The binder covers a mostly helical patch on a NifU-like protein from Puniceispirillum, which is involved in iron-sulfur cluster formation. The patch runs along the target's first helix, where nonpolar and polar side chains mingle, and spills onto neighbouring helices and a loop. A 66-residue minibinder lays its beta sheet across it.

Target sequence: MDALYQKQILSLAHSARASTLDFTPAYTASCNNPVCGDRVTVSIAIKAEHISDINVAVKGCALCEAGAGLLLESARHEHLDRINALGTSLRAFLDTGNEDEKQPGDETSTQIQVFAPVKPISNRHKCVTLAFDAFDEAIGLFRADRDLVKSP

Starting binder: MSIEEKARRWARKNGFTKNIYLFDFPDVAVVLYDYEGKERFFYFFKKSLEVYELDDNNKLHFIDRL

Predicted starting complex, target first:
């Protein structure tokens, strides 16, 4: 089990590294981990509160790239609230610090379980979640714009 | 010498010098080698200093010792 999860983590990291910005983003945000210097930039396009396209750019370790890879693979064509929920679930999963492999009953929970090998490496949890912090910031910009616009 | 440094040295010695990706988990360093879309995964165990490759059935096979 651990070997398969470790393989999947590196595959996610590789996917993030291969990502290129090939659309015009509506919102872009960056987050840094000041302890280790990791930086993630998330660029998104939104249509009807769904992520119509997404790009991640990472300057950091393989684990930071893997977290960004999860975001990249999970967000396309999904409702933005679902991705906020994924990030919340990922943070909670890492914070349990055990082999808790229960899933809440959908594919999103299975995707999070890939990071089970990171649970005991508490100083690396921020690496995994940094991309979701950047995503939350980008969505915050969208929500601020939406809230300023009133229906006619 | 760290297991990461040993794994990188092993990779160079065995011709895996480009398109490699490494992460240092608590018990094992894992290397992804991607050559023309064919991915190979090597596991460098910290206690035993043994090297394994993951096969298409997700089973580890011993291939070397550091």

All structures and binding outcomes here are predicted, not measured. Each trial mutates the parent, meaning the best design so far.

## Trial 1: Tyr21

Binder Tyr21, in the first strand, rests against target Ala13, Arg17, Ala62 and Glu65, hydrogen bonding to the glutamate. Here, changing tyrosine 21 to proline sharply lowers predicted binding, and no reliable complex emerges. Proline removes bulk and lacks a backbone NH, so it probably unsettles both interface and strand.

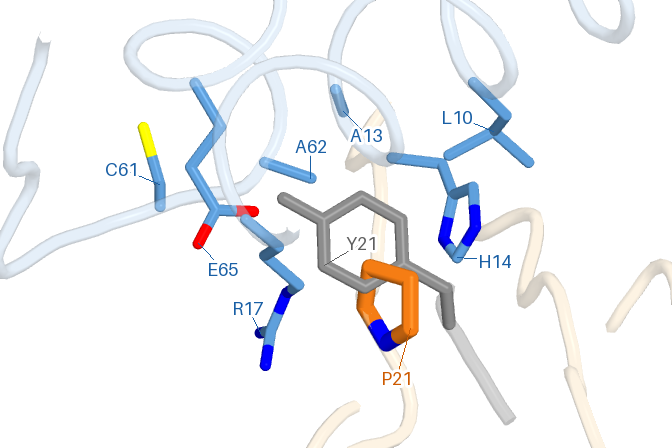
Tyrosine 21 to proline, with the old side chain gray, the new one orange, and target residues including Ala13, Arg17 and Glu65 blue. Each close-up shows one of several predicted models, with close polar atoms joined by dashes; the text goes by what most predictions agree on, which may be fewer bonds.

## Trial 2: Phe41

Binder Phe41, in the third strand, lies against target Lys7. Versus the parent, changing phenylalanine 41 to methionine gives far worse predicted binding, with no dependable placement. Methionine is also hydrophobic, which suggests that the ring's shape matters.

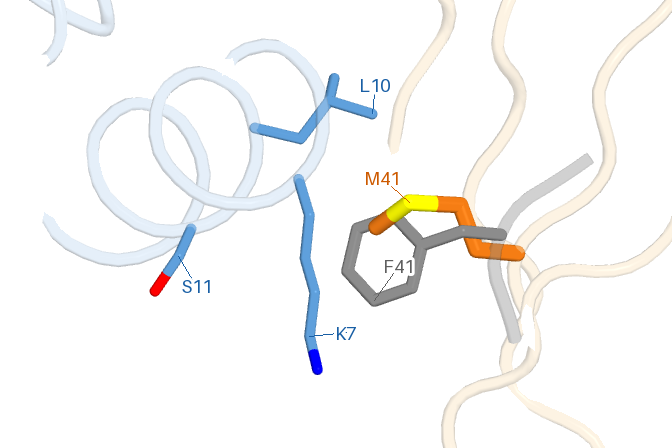
Phenylalanine 41 to methionine, beside target Lys7, Leu10 and Ser11.

## Trial 3: Phe41

Changing phenylalanine 41 to valine replaces the same ring over target Lys7. Put simply, this binder is expected to stick far less tightly, and its position becomes uncertain. Valine suits strands but may be too short to cover the lysine's hydrocarbon stem.

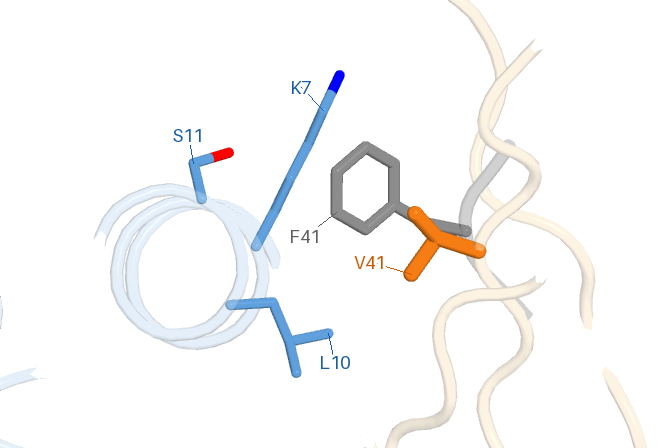
Phenylalanine 41 to valine, beside target Lys7, Leu10 and Ser11.

## Trial 4: Glu39 and Phe41

This trial changes glutamate 39 to glutamine and phenylalanine 41 to glutamate. The original glutamate grazes target Ser11 and His14, while the ring meets Lys7. Predicted binding worsens greatly, leaving no convincing complex. Trading a ring for a charge is a plausible cause, though neither mutation is tested alone.

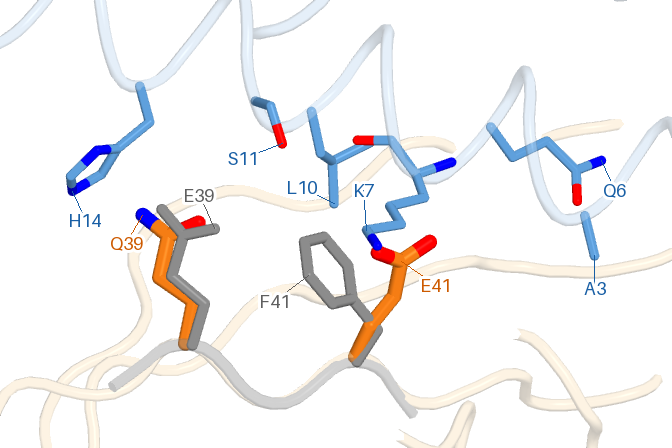
Glutamate 39 to glutamine and phenylalanine 41 to glutamate, overlaid on the parent's pose near target Lys7, Ser11 and His14.

## Trial 5: Tyr21 and Phe25

Tyrosine 21 to alanine comes with phenylalanine 25 to glycine. The tyrosine sits by target Ala13 and Arg17, and the phenylalanine nestles among target Gln6, Ile9, Leu10 and Pro117. The prediction against the parent: far weaker. No clear docking remains, perhaps because the first strand loses so much nonpolar surface.

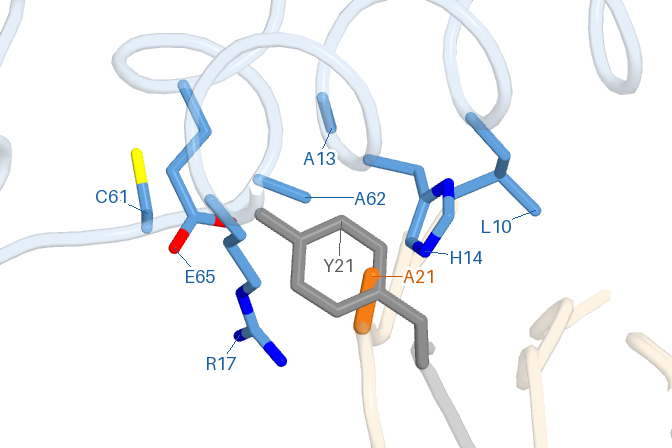
Tyrosine 21 to alanine, near target Ala13, Arg17 and Glu65.

## Trial 6: Asp34 and Leu54

Binder Asp34, in the second strand, hydrogen bonds to target His14, and binder Leu54, in the fourth, leans on target Lys7. Here, changing aspartate 34 to glutamate and leucine 54 to isoleucine raises predicted binding.

The glutamate only brushes target His14, while the isoleucine reaches target Ala3 as well as Lys7. Broader nonpolar contact may outweigh the lost hydrogen bond, but the effects cannot be separated. Both mutations carry forward.

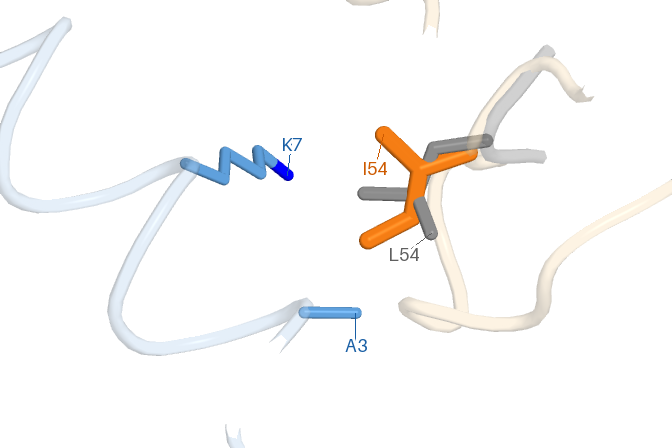
Leucine 54 to isoleucine, beside target Ala3 and Lys7.

## Trial 7: Tyr43

Binder Tyr43, in the third strand, covers target Ala3 and hydrogen bonds to the target backbone at Ala3 and Lys7. Versus the parent, the tyrosine 43 to lysine variant is predicted to bind far worse. It finds no settled position, possibly because a flexible, charged chain cannot replace a rigid ring holding a hydroxyl in place.

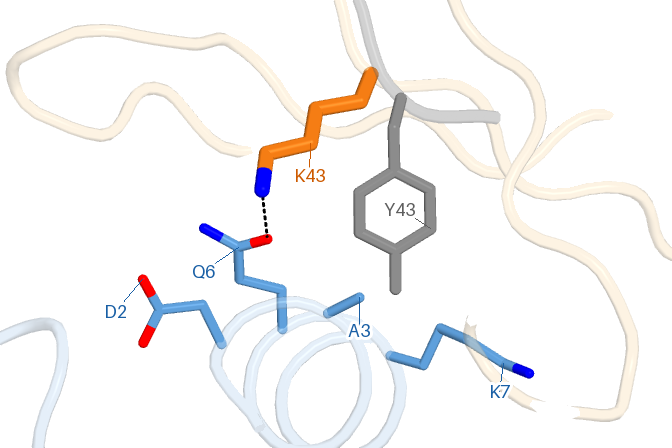
Tyrosine 43 to lysine, near target Ala3, Gln6 and Lys7.

## Trial 8: Phe23

Binder Phe23, in the first strand, touches target Ala62, Leu63 and Arg124. Put simply, changing phenylalanine 23 to isoleucine makes the modelled binder stick more tightly.

Isoleucine keeps target Ala62 and Leu63 and exchanges Arg124 for Leu10. Its compact, branched shape probably fits better between these nonpolar residues, bridging their helices. The mutation joins the parent.

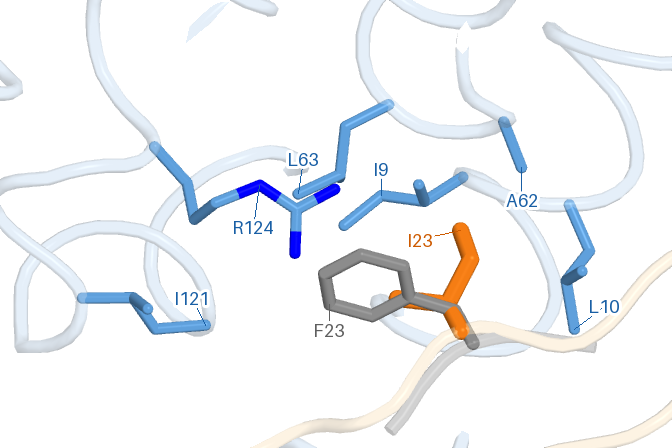
Phenylalanine 23 to isoleucine, among target Leu10, Ala62, Leu63 and Arg124.

## Trial 9: Tyr21 and Phe25

Next come tyrosine 21 to serine and phenylalanine 25 to serine. The tyrosine now lies along target Leu10, Ala13, His14 and Arg17, hydrogen bonding to the arginine, and the phenylalanine meets target Gln6, Ile9 and Pro117. Computed binding worsens greatly, with no trustworthy arrangement. Small polar side chains likely leave these surfaces uncovered.

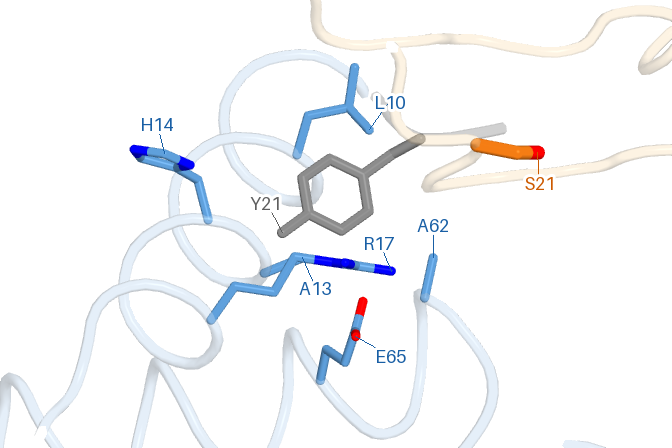
Tyrosine 21 to serine, near target Leu10, Ala13, His14 and Arg17.

## Trial 10: Val28

Binder Val28, in the second strand, only skims target Gln6. Valine 28 to alanine against the parent: far weaker predicted binding.

Alanine makes no consistent target contact. Elsewhere, binder Tyr21 loses its hydrogen bond to target Arg17, and binder Leu60 leaves target Ala3. Valine's faint contact cannot explain so large a drop; it may instead help shape the sheet.

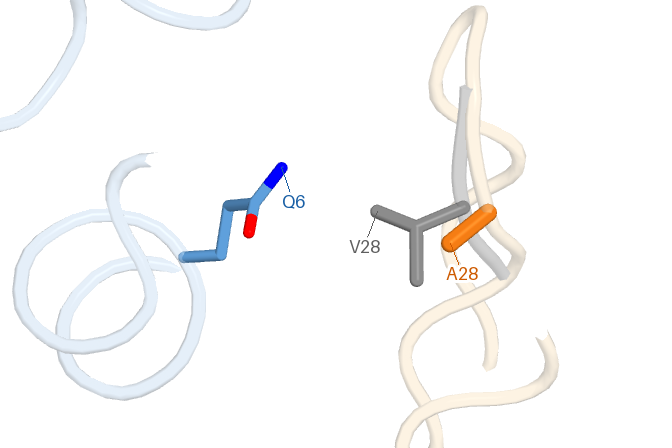
Valine 28 to alanine, beside target Gln6.

## Trial 11: Ile20 and Tyr43

Binder Ile20, in a loop, grazes target Arg17, while binder Tyr43 contacts target Ala3 and Gln6 and hydrogen bonds to the alanine's backbone. Here, changing isoleucine 20 to serine and tyrosine 43 to isoleucine steeply lowers predicted binding.

The serine still grazes the arginine, but the new isoleucine scarcely reaches target Ala3, which binder Leu60 also releases. New hydrogen bonds elsewhere, to target His14 and Lys7, apparently cannot compensate. A looser hold on Ala3 may be responsible, though either mutation could contribute.

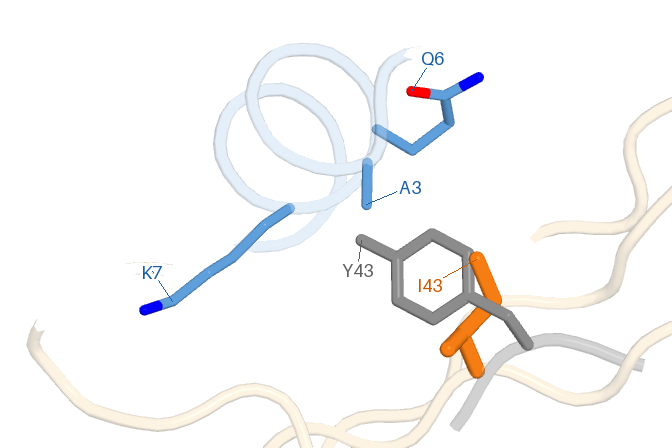
Tyrosine 43 to isoleucine, near target Ala3, Gln6 and Lys7.

## Trial 12: Phe41 and Asp55

Phenylalanine 41 to tyrosine is paired with aspartate 55 to glutamate. The ring now covers target Lys7 and Leu10, and the fourth-strand aspartate brushes that lysine. Versus the parent, this variant is predicted to bind worse.

Both replacements keep those contacts, and binder Tyr21 even gains target Ala62 and Glu65, so contacts do not explain the decline. Partly burying the added hydroxyl might carry a cost.

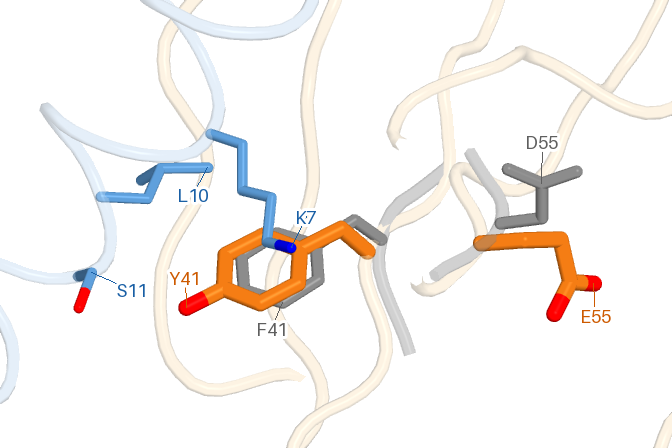
Phenylalanine 41 to tyrosine and aspartate 55 to glutamate, near target Lys7, Leu10 and Ser11.

## Trial 13: Phe41

Changing phenylalanine 41 to glutamine replaces the ring over target Lys7 and Leu10 with an amide. Put simply, the binder is expected to hold far less tightly, and it cannot be placed reliably. The site seems to prefer a flat, nonpolar face.

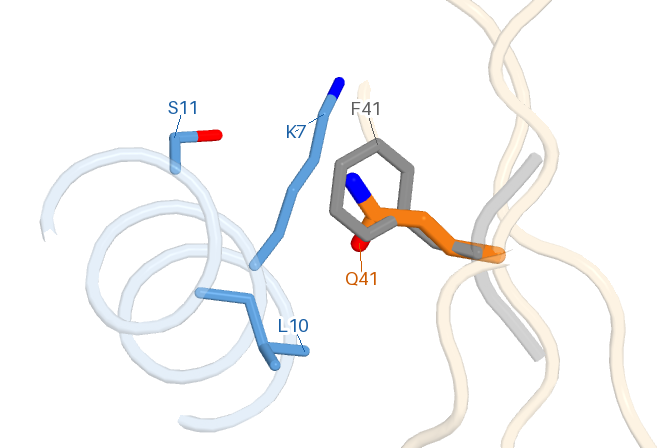
Phenylalanine 41 to glutamine, overlaid on the parent's pose beside target Lys7, Leu10 and Ser11.

## Trial 14: Tyr21

This trial changes tyrosine 21 to isoleucine, replacing a residue that spans target Leu10, Ala13, His14 and Arg17 and hydrogen bonds to the arginine. Predicted binding improves.

Isoleucine keeps the same neighbours without that bond, so neither ring nor hydroxyl appears necessary. Unlike proline, alanine or serine, it combines nonpolar bulk with a strong preference for strands, which may be what this position needs. The mutation is kept.

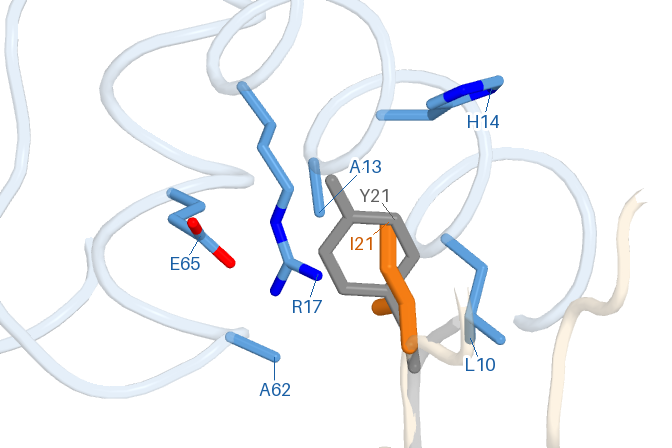
Tyrosine 21 to isoleucine, near target Leu10, Ala13, His14 and Arg17.

## Trial 15: Leu32

Binder Leu32, in the second strand, presses against target Leu10 and His14. Leucine 32 to isoleucine against the parent: far weaker in the prediction, with no credible complex. The side chains are the same size, but isoleucine branches nearer the backbone, which may spoil a close fit.

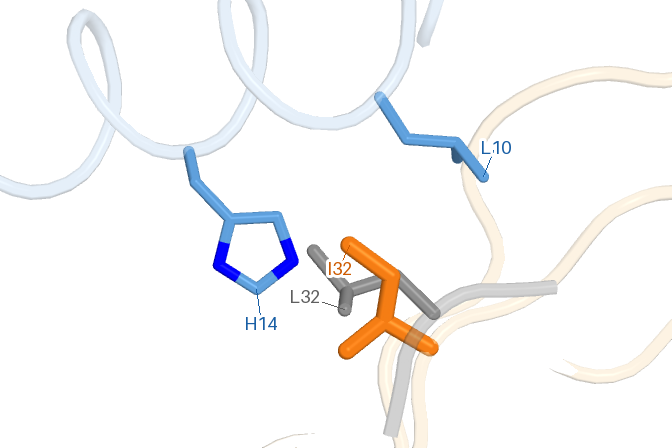
Leucine 32 to isoleucine, beside target Leu10 and His14.

## Trial 16: Phe25

Binder Phe25 sits among target Gln6, Ile9 and Pro117. Here, changing phenylalanine 25 to arginine greatly lowers computed binding.

The whole binder shifts. The arginine and binder Ile23 land on target Tyr5, while binder Ile21 leaves target Leu10, Ala13 and His14. The ring's largely nonpolar niche probably accommodates a charge poorly.

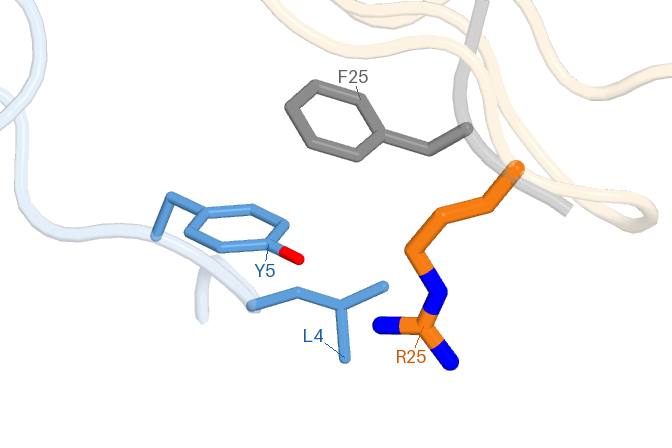
Phenylalanine 25 to arginine, with the parent overlaid on the new pose near target Leu4 and Tyr5.

## Trial 17: Asn58

Binder Asn58, in the fifth strand, touches target Leu4 and hydrogen bonds to target Lys7. Versus the parent, the asparagine 58 to isoleucine variant is predicted to bind worse.

Isoleucine contacts target Ala3, Leu4 and Lys7, but the hydrogen bond disappears and binder Leu60 loses target Ala3. The added nonpolar contact apparently does not repay those losses.

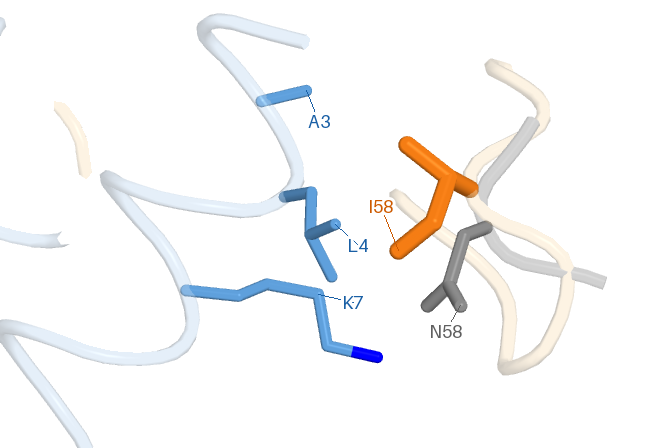
Asparagine 58 to isoleucine, beside target Ala3, Leu4 and Lys7.

## Trial 18: Phe25

Changing phenylalanine 25 to tyrosine adds a hydroxyl to the ring lying against target Gln6, Ile9 and Pro117. Put simply, the binder is predicted to stick far less tightly, and no well-defined complex results. The niche may lack either room or a hydrogen-bond partner for that hydroxyl.

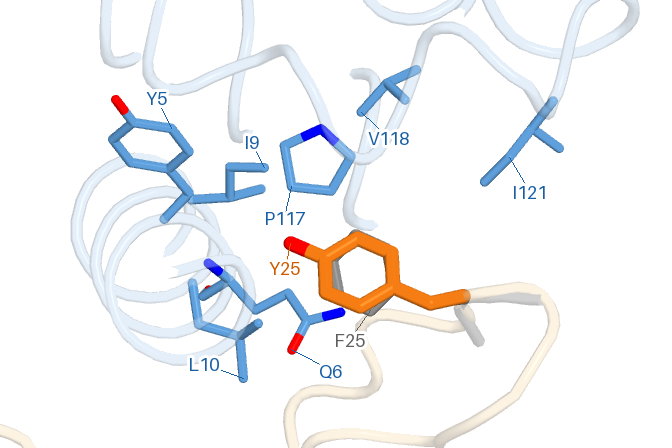
Phenylalanine 25 to tyrosine, overlaid on the parent's pose near target Gln6, Ile9 and Pro117.

## What this target wants

The best design comes from trial 14 and is predicted to bind far better than the start, with a confidently modelled interface. It combines tyrosine 21 to isoleucine, phenylalanine 23 to isoleucine, aspartate 34 to glutamate and leucine 54 to isoleucine.

Final binder: MSIEEKARRWARKNGFTKNIILIDFPDVAVVLYEYEGKERFFYFFKKSLEVYEIDDNNKLHFIDRL

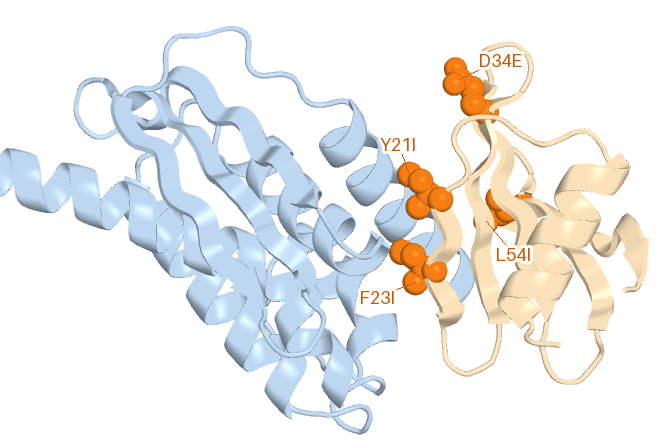
The final complex, with the target pale blue, the binder pale orange, and side chains that differ from the start as orange spheres.

The predictions favor a closely fitted nonpolar face around target Leu10. On the binder, that means isoleucine at 21 and 23, leucine at 32, and phenylalanine at 41, with Phe25 alongside against target Ile9 and Pro117. Near target Ala3 and Lys7, they favor packing mixed with hydrogen bonds, supplied by binder Tyr43, Ile54, Asn58 and Leu60. Binder Val28 is worth keeping despite its slight contact.

They disfavor small or charged replacements on the nonpolar face, proline in the first strand, and giving up the hydrogen-bonding side chains at binder positions 43 and 58. Shape seems to count as much as hydrophobicity: even a shifted branch at 32 or an added hydroxyl at 25 is expected to weaken binding severely.